# Side-chain changes in a minibinder against an SGNH/GDSL hydrolase family protein

Target, an SGNH/GDSL hydrolase family protein from Pseudomonadota: MKYSLATLGLGPLLYAQGQRVRRTIPSLPEPDGQRHGSGGQGPRLRVLILGDSAAAGVGAPSQEHALSGQLLSHLGQHFTVQWRLVARTGDTTAQVITHLLAQAPETFDVALTSIGVNDVTARTGNARWVRQQRHLIETLTGRFGIRHVLLTRLPPMQHFPALPQPLRWYLGLRAGQLSALLHTLSADHPACEVLDINLPLRAEYIAEDGFHPAPPAYALWACAATKAILARHERGSGKEAMQKPARRTAAGPEHP

Starting minibinder, 63 residues: MTIREMMDILQNLTPEQRQRLLAVFDAFNDAGDRGEDPDDLGGWFSLSAAMAAFVAEVEREDQ

This is the structural model for those sequences.
Amino acid sequence: MKYSLATLGLGPLLYAQGQRVRRTIPSLPEPDGQRHGSGGQGPRLRVLILGDSAAAGVGAPSQEHALSGQLLSHLGQHFTVQWRLVARTGDTTAQVITHLLAQAPETFDVALTSIGVNDVTARTGNARWVRQQRHLIETLTGRFGIRHVLLTRLPPMQHFPALPQPLRWYLGLRAGQLSALLHTLSADHPACEVLDINLPLRAEYIAEDGFHPAPPAYALWACAATKAILARHERGSGKEAMQKPARRTAAGPEHP
Amino acid sequence: MTIREMMDILQNLTPEQRQRLLAVFDAFNDAGDRGEDPDDLGGWFSLSAAMAAFVAEVEREDQ
Repeated sequence: MKYSLATLGLGPLLYAQGQRVRRTIPSLPEPDGQRHGSGGQGPRLRVLILGDSAAAGVGAPSQEHALSGQLLSHLGQHFTVQWRLVARTGDTTAQVITHLLAQAPETFDVALTSIGVNDVTARTGNARWVRQQRHLIETLTGRFGIRHVLLTRLPPMQHFPALPQPLRWYLGLRAGQLSALLHTLSADHPACEVLDINLPLRAEYIAEDGFHPAPPAYALWACAATKAILARHERGSGKEAMQKPARRTAAGPEHP
Repeated sequence: MTIREMMDILQNLTPEQRQRLLAVFDAFNDAGDRGEDPDDLGGWFSLSAAMAAFVAEVEREDQ
């Protein structure tokens, strides 16, 4: 049969499944804990963490076990980290920009973003996604002086236990499209790179709602972000090290 | 056609067929950017019609 009831009903089915998922997924809170602070030893690094519910730590019992705390734990081995978390459940890119612009003026060295799931569910088109992400990047690099923007790819929604088929397939497709557009956008902005995270497909990495990261996933995410930050820091130092003899690196105090 | 059979087709697309599928969803999501009410089922039915046509094309091509 060239047509069937399944294909003719796909749109209404996706809509109904989306509404059902919103009503049936447990509403996990944003965890308690500090949303700014300082820690670690070494050269100063000012870190902005920005995004939606995942950046805010939904799925962890506290900020200590969420992205912010895990990032501080890893980066603090290399830097005196000064950090701020600006994140709110449900935010689209436009809403993240609004909340970012409401912050008091402050400079940062690096931003780590996690945005896009709510853009997918709001049916944000490709061109609007690119325009809003570009606006965000320009705000971060201009107004906030940030020279390194880590854009976390959208999560692999095609693997989320909370999502029924065919909704899971559809949301995974859109998340992949928006992530690919982040890669294209970041190629044009020397401050930017996309952070691709390879989470194991195991139950311990997803929270009880079948949707948000659990603490082990936040740890892997923080580790990946730390590696990217260190690699960029070393490229700046590596340029100087390649121009000078290796023996001078023992006298290069900022280079570990 | 069952949901499983539809998903089997969608998971085995050629690169060219996949690009046509992405264009269907681009059009659907671009309509949302133009102010289409996400609670208006007209857009979701239009997606169904486009998907039904796409799946029929793929089935014809794969014979």

The site comprised the target's largely nonpolar N-terminal segment (Y3 to Y15), a polar stretch (R123 to R128) and a helical face bearing W169, Y170, L173, R174 and Q177. Binder helices 1 and 3 met the N-terminal segment, helices 1 and 2 covered the helical face, and helix 2 also reached the polar stretch. All structures and binding effects described here came from computation, not measurement.

Each variant was compared with the reference, the best design up to that point, initially the starting minibinder.

## 1. F28Y

The predicted effect of F28Y on binding was strongly negative. In helix 2, F28 had rested against target R123 and hydrogen-bonded to it through the backbone. Tyrosine kept only the packing, and neighbouring binder F25 and N29 lost contact with target L173 and R174, respectively. The added hydroxyl may have unseated the helix. F28 was retained.

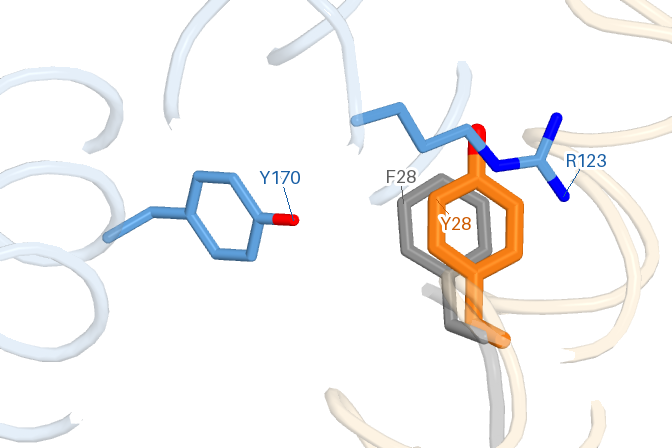
F28Y beside target R123 and Y170, with the old side chain in gray, the new in orange and target residues in blue. The close-ups each come from a single predicted structure, whose polar contacts are dashed; the description keeps to bonds found in a majority of the models.

## 2. L22N

For binding the target, L22N was predicted to be detrimental. The helix 2 leucine had lain against target L173 and Q177, whereas asparagine offered only a hydrogen bond to Q177. That bond probably did not repay the lost nonpolar contact, and the change was dropped.

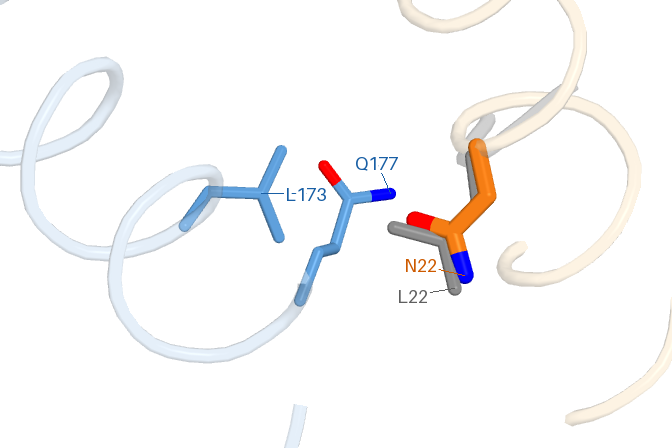
L22N with target L173 and Q177.

## 3. M1Q

With M1Q, the modelled complex was about as stable as before. The binder's first residue lost its packing and backbone hydrogen bond to target S4, while binder S48 and A52 gained hydrogen bonds to target T7, perhaps in compensation. The reference was unchanged.

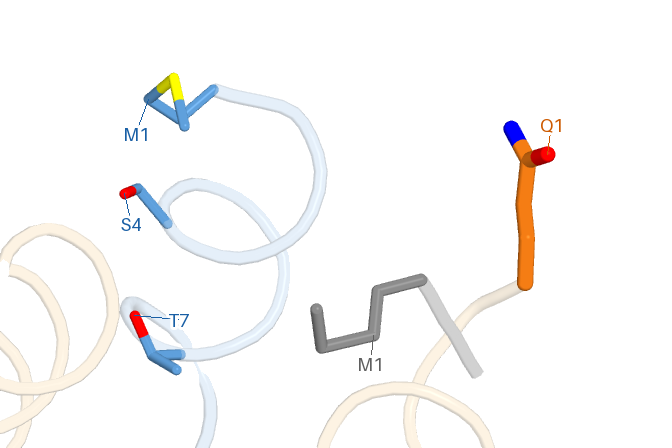
Binder M1Q with target M1, S4 and T7.

## 4. F28E

The computed effect of F28E on binding was neutral. Glutamate gave up the hold on target R123, and binder N29 lost its hydrogen bond to target Y170. However, the backbone of binder G35 picked up R123, and binder I3 reached target L13. Such rearrangement may explain why losing the ring cost less than adding a hydroxyl to it. The change was not kept.

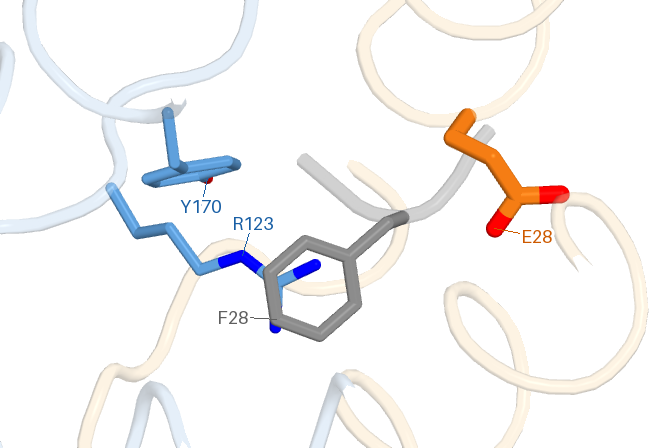
F28E with target R123 and Y170.

## 5. S48G

In terms of predicted binding, S48G was beneficial. In helix 3, serine had hydrogen-bonded to the backbone of target L8, L10 and G11, whereas glycine only grazed this segment. New packing appeared between binder L47 and target G11, binder I9 and target Y3, and binder P38 and target R123. Removing the side chain plausibly let the helices fit more closely, outweighing the lost bonds. This variant became the reference.

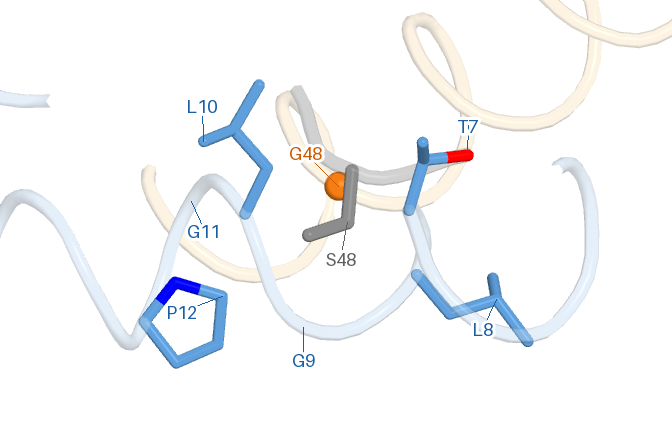
S48G against target residues T7 to P12.

## 6. D26A

Adding D26A left the predicted stability of the complex about the same. The helix 2 aspartate had formed hydrogen bonds to target N126 and Q177 and a salt bridge with R174, residues that alanine scarcely reached. Those interactions may have only just repaid the cost of stripping water from a carboxylate. The reference kept D26.

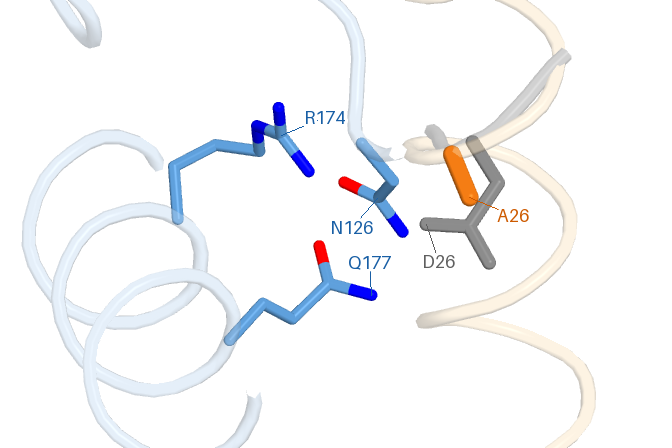
D26A with target N126, R174 and Q177.

## 7. L47Y

L47Y had a strongly negative effect on computed binding. The helix 3 leucine had sat against target G11, but tyrosine lay against Y170 instead, and binder D26 lost its salt bridge with target R174. The ring was probably too large for the space beside G11. L47 was retained.

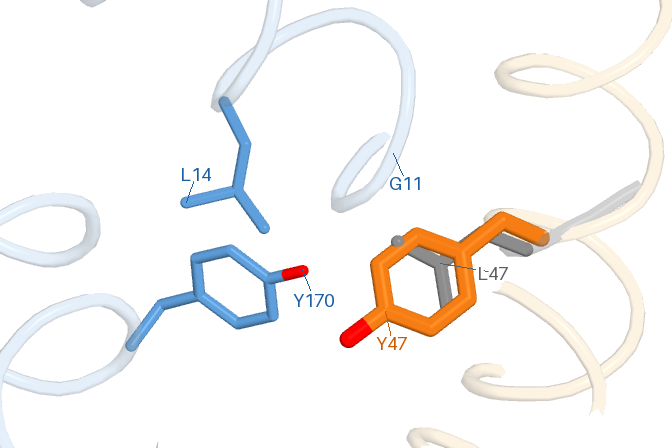
L47Y with target G11, L14 and Y170.

## 8. D26L

As far as predicted binding went, D26L was highly detrimental. Leucine touched target N126 but made none of the aspartate's polar bonds, and the salt bridge between binder D33 and target R128 also disappeared. Because alanine had been tolerated, nonpolar bulk in a polar patch was the likelier fault than the missing charge. The variant was discarded.

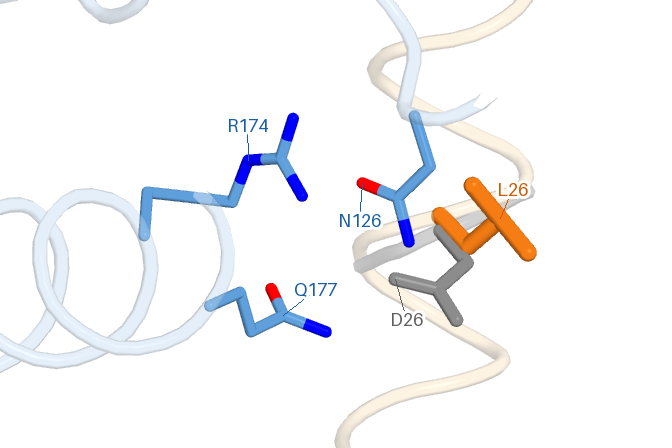
D26L with target N126, R174 and Q177.

## 9. V55Q

When the binder acquired V55Q, the modelled complex was less stable. The helix 3 valine had packed against target Y3 and T7. Glutamine kept the Y3 contact and hydrogen-bonded to T7, but binder A52 and E59 lost their hydrogen bonds to T7 and Y3, respectively. A compact nonpolar side chain seemed to fit better, and V55 stayed.

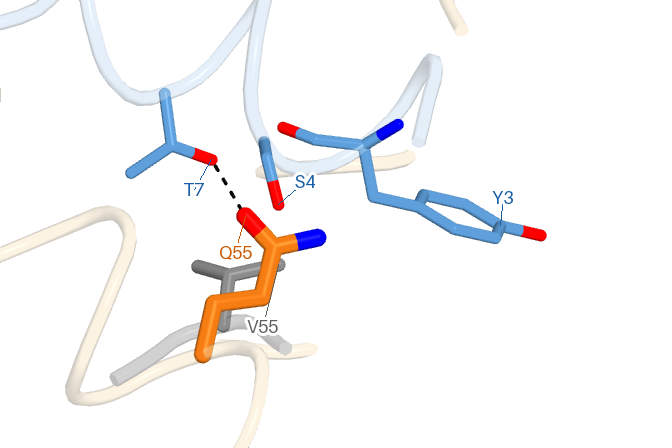
V55Q with target Y3, S4 and T7.

## 10. P38D

The effect of P38D on predicted binding was neutral. The loop proline had leaned on target R123, while aspartate found no lasting partner despite its complementary charge. The proline contact apparently contributed little. The reference was unchanged.

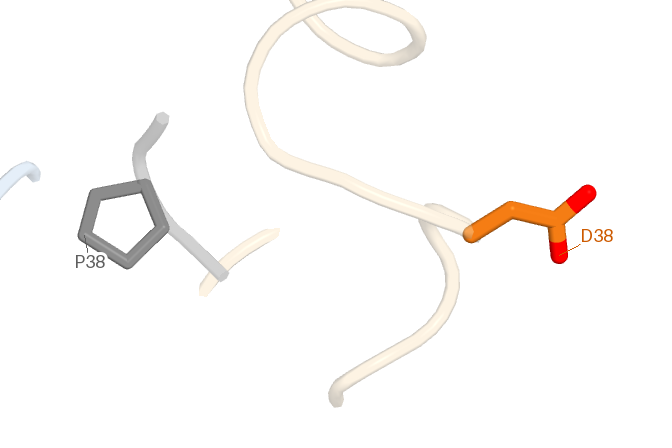
P38D, with the old binder superimposed on the new pose and no target residue near enough to draw.

## 11. D37Y and M51L

For binding the target, D37Y and M51L together were predicted to be beneficial. In the loop, D37 had hardly reached target R123, whereas Y37 hydrogen-bonded to it through the backbone. In helix 3, L51 preserved the methionine's contact with target L10, which binder I3 and M7 now joined. Meanwhile, binder D26 lost its bonds to target R174 and Q177. A better-placed loop or fuller burial of target L10 could explain the gain, but neither change was tested alone. Both entered the reference alongside S48G.

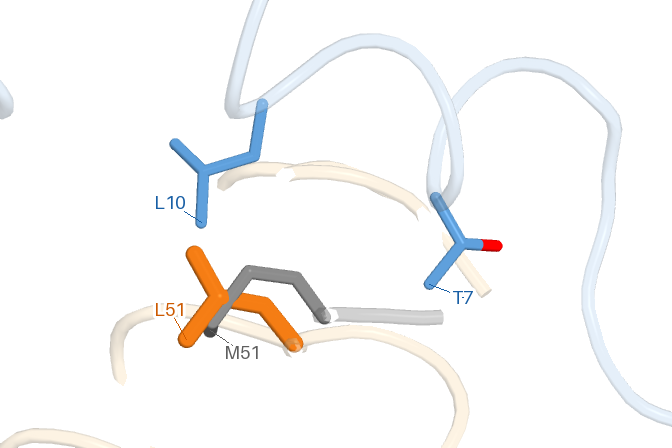
M51L with target T7 and L10.

## 12. D33E and D39N

With D33E and D39N, the complex was computed to be less stable. In helix 2, E33 kept the hydrogen bond to the backbone of target G125 and added packing against T124, but lost the salt bridge with R128. Loop residue 39 remained only marginally in touch with target Y15 and R123. The longer acid may have been misaligned, or the removal of a negative charge near R123 may have mattered. Neither change was kept.

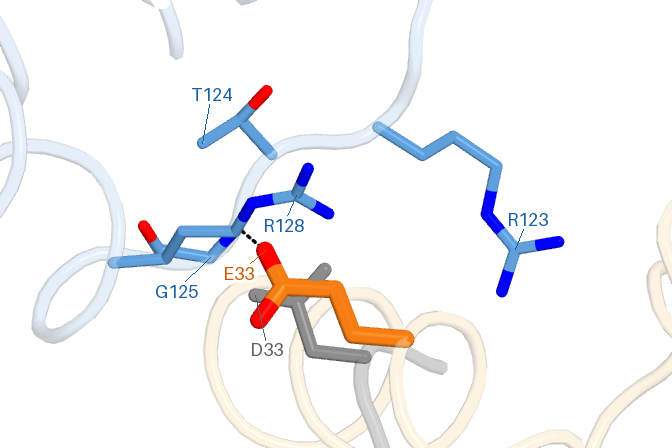
D33E with target R123, T124, G125 and R128.

## 13. N29S and L51P

The joint effect of N29S and L51P on predicted binding was strongly negative. Binder N29 had hydrogen-bonded to target Y170 and packed against R174, and L51 had covered target L10. The variant could not be placed reliably on the target, so its contacts were unknown. Proline, lacking a backbone amide hydrogen, may have disrupted helix 3, although the shorter serine could also have contributed. The pair was discarded.

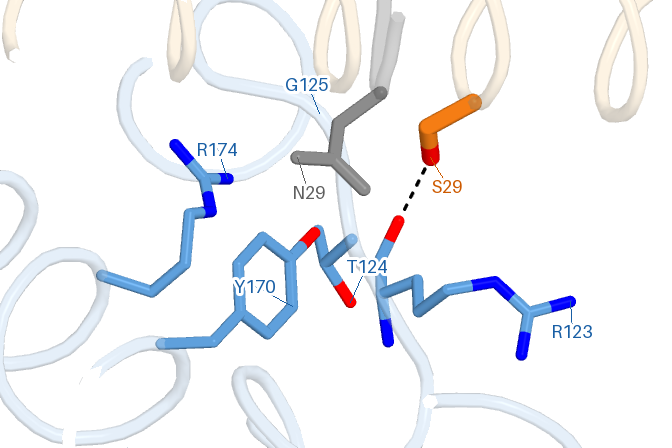
N29S with target R123 to G125, Y170 and R174.

## 14. N29D

In terms of modelled binding, N29D was detrimental. Aspartate formed salt bridges from helix 2 to target R123 and R174, but gave up the asparagine's hydrogen bond to Y170 and its packing against R174. Burying a charge here probably cost more than the ion pairs returned. N29 was retained.

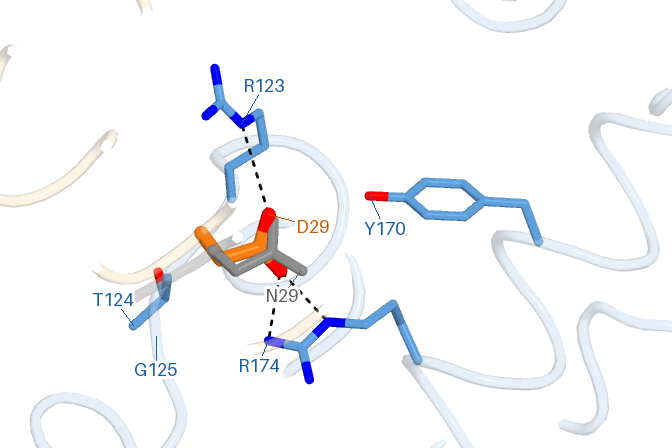
N29D with target R123 to G125, Y170 and R174.

## 15. D26A

When D26A was made in the reference carrying S48G, D37Y and M51L, the predicted complex was more stable. Alanine only brushed target N126 and Q177, and binder D39 gained a salt bridge with target R123. Unlike in variant 6, the aspartate being replaced had engaged only N126, so its removal may have relieved a poorly compensated charge. The change was carried forward.

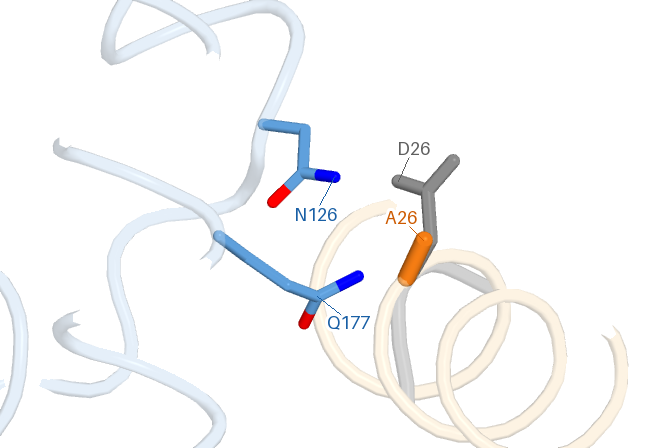
D26A with target N126 and Q177.

## 16. M6T

The computed effect of M6T on binding was neutral. In helix 1, methionine had touched target T7 and L10. Threonine lost L10 but kept T7 and added a hydrogen bond to it, apparently an even exchange. M6 was retained.

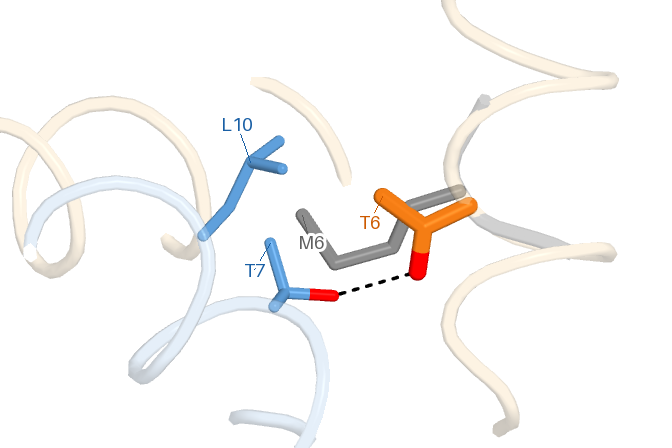
M6T with target T7 and L10.

## Final design and preferences of the target

The best design, variant 15, carried D26A, D37Y, S48G and M51L and was predicted to bind far better than the starting minibinder.

Final sequence: MTIREMMDILQNLTPEQRQRLLAVFAAFNDAGDRGEYPDDLGGWFSLGAALAAFVAEVEREDQ

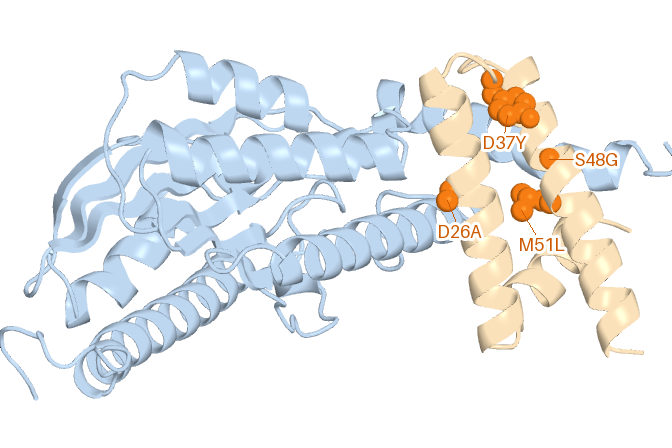
The final complex, with the target in pale blue, the binder in pale orange and side chains that differ from the start as orange spheres.

The predictions favored a broad nonpolar interface. Binder I3, M6, M7 and L51 surrounded target L10, and binder L41, W44 and F45 covered the target helix from G11 to Y15. Binder M7, L10, L21 and F25 gathered on target W169, with L22 on L173. Many of these positions were never varied, so their importance was inferred from contacts alone.

At the polar stretch and nearby, the predictions favored well-placed groups over added charge: neutral N29 for target Y170, the short acid D33 for G125 and R128, and a loop at positions 37 to 39 offering backbone hydrogen bonds and an acid to R123. They also favored glycine at binder position 48 and, once D37Y and M51L were present, alanine at 26.

The predictions argued against tyrosine at 28 or 47, leucine at 26, aspartate at 29, polar amides in place of L22 or V55, and probably proline within helix 3. Overall, they favored close fit and preserved nonpolar packing over an extra hydrogen bond or salt bridge gained at their expense.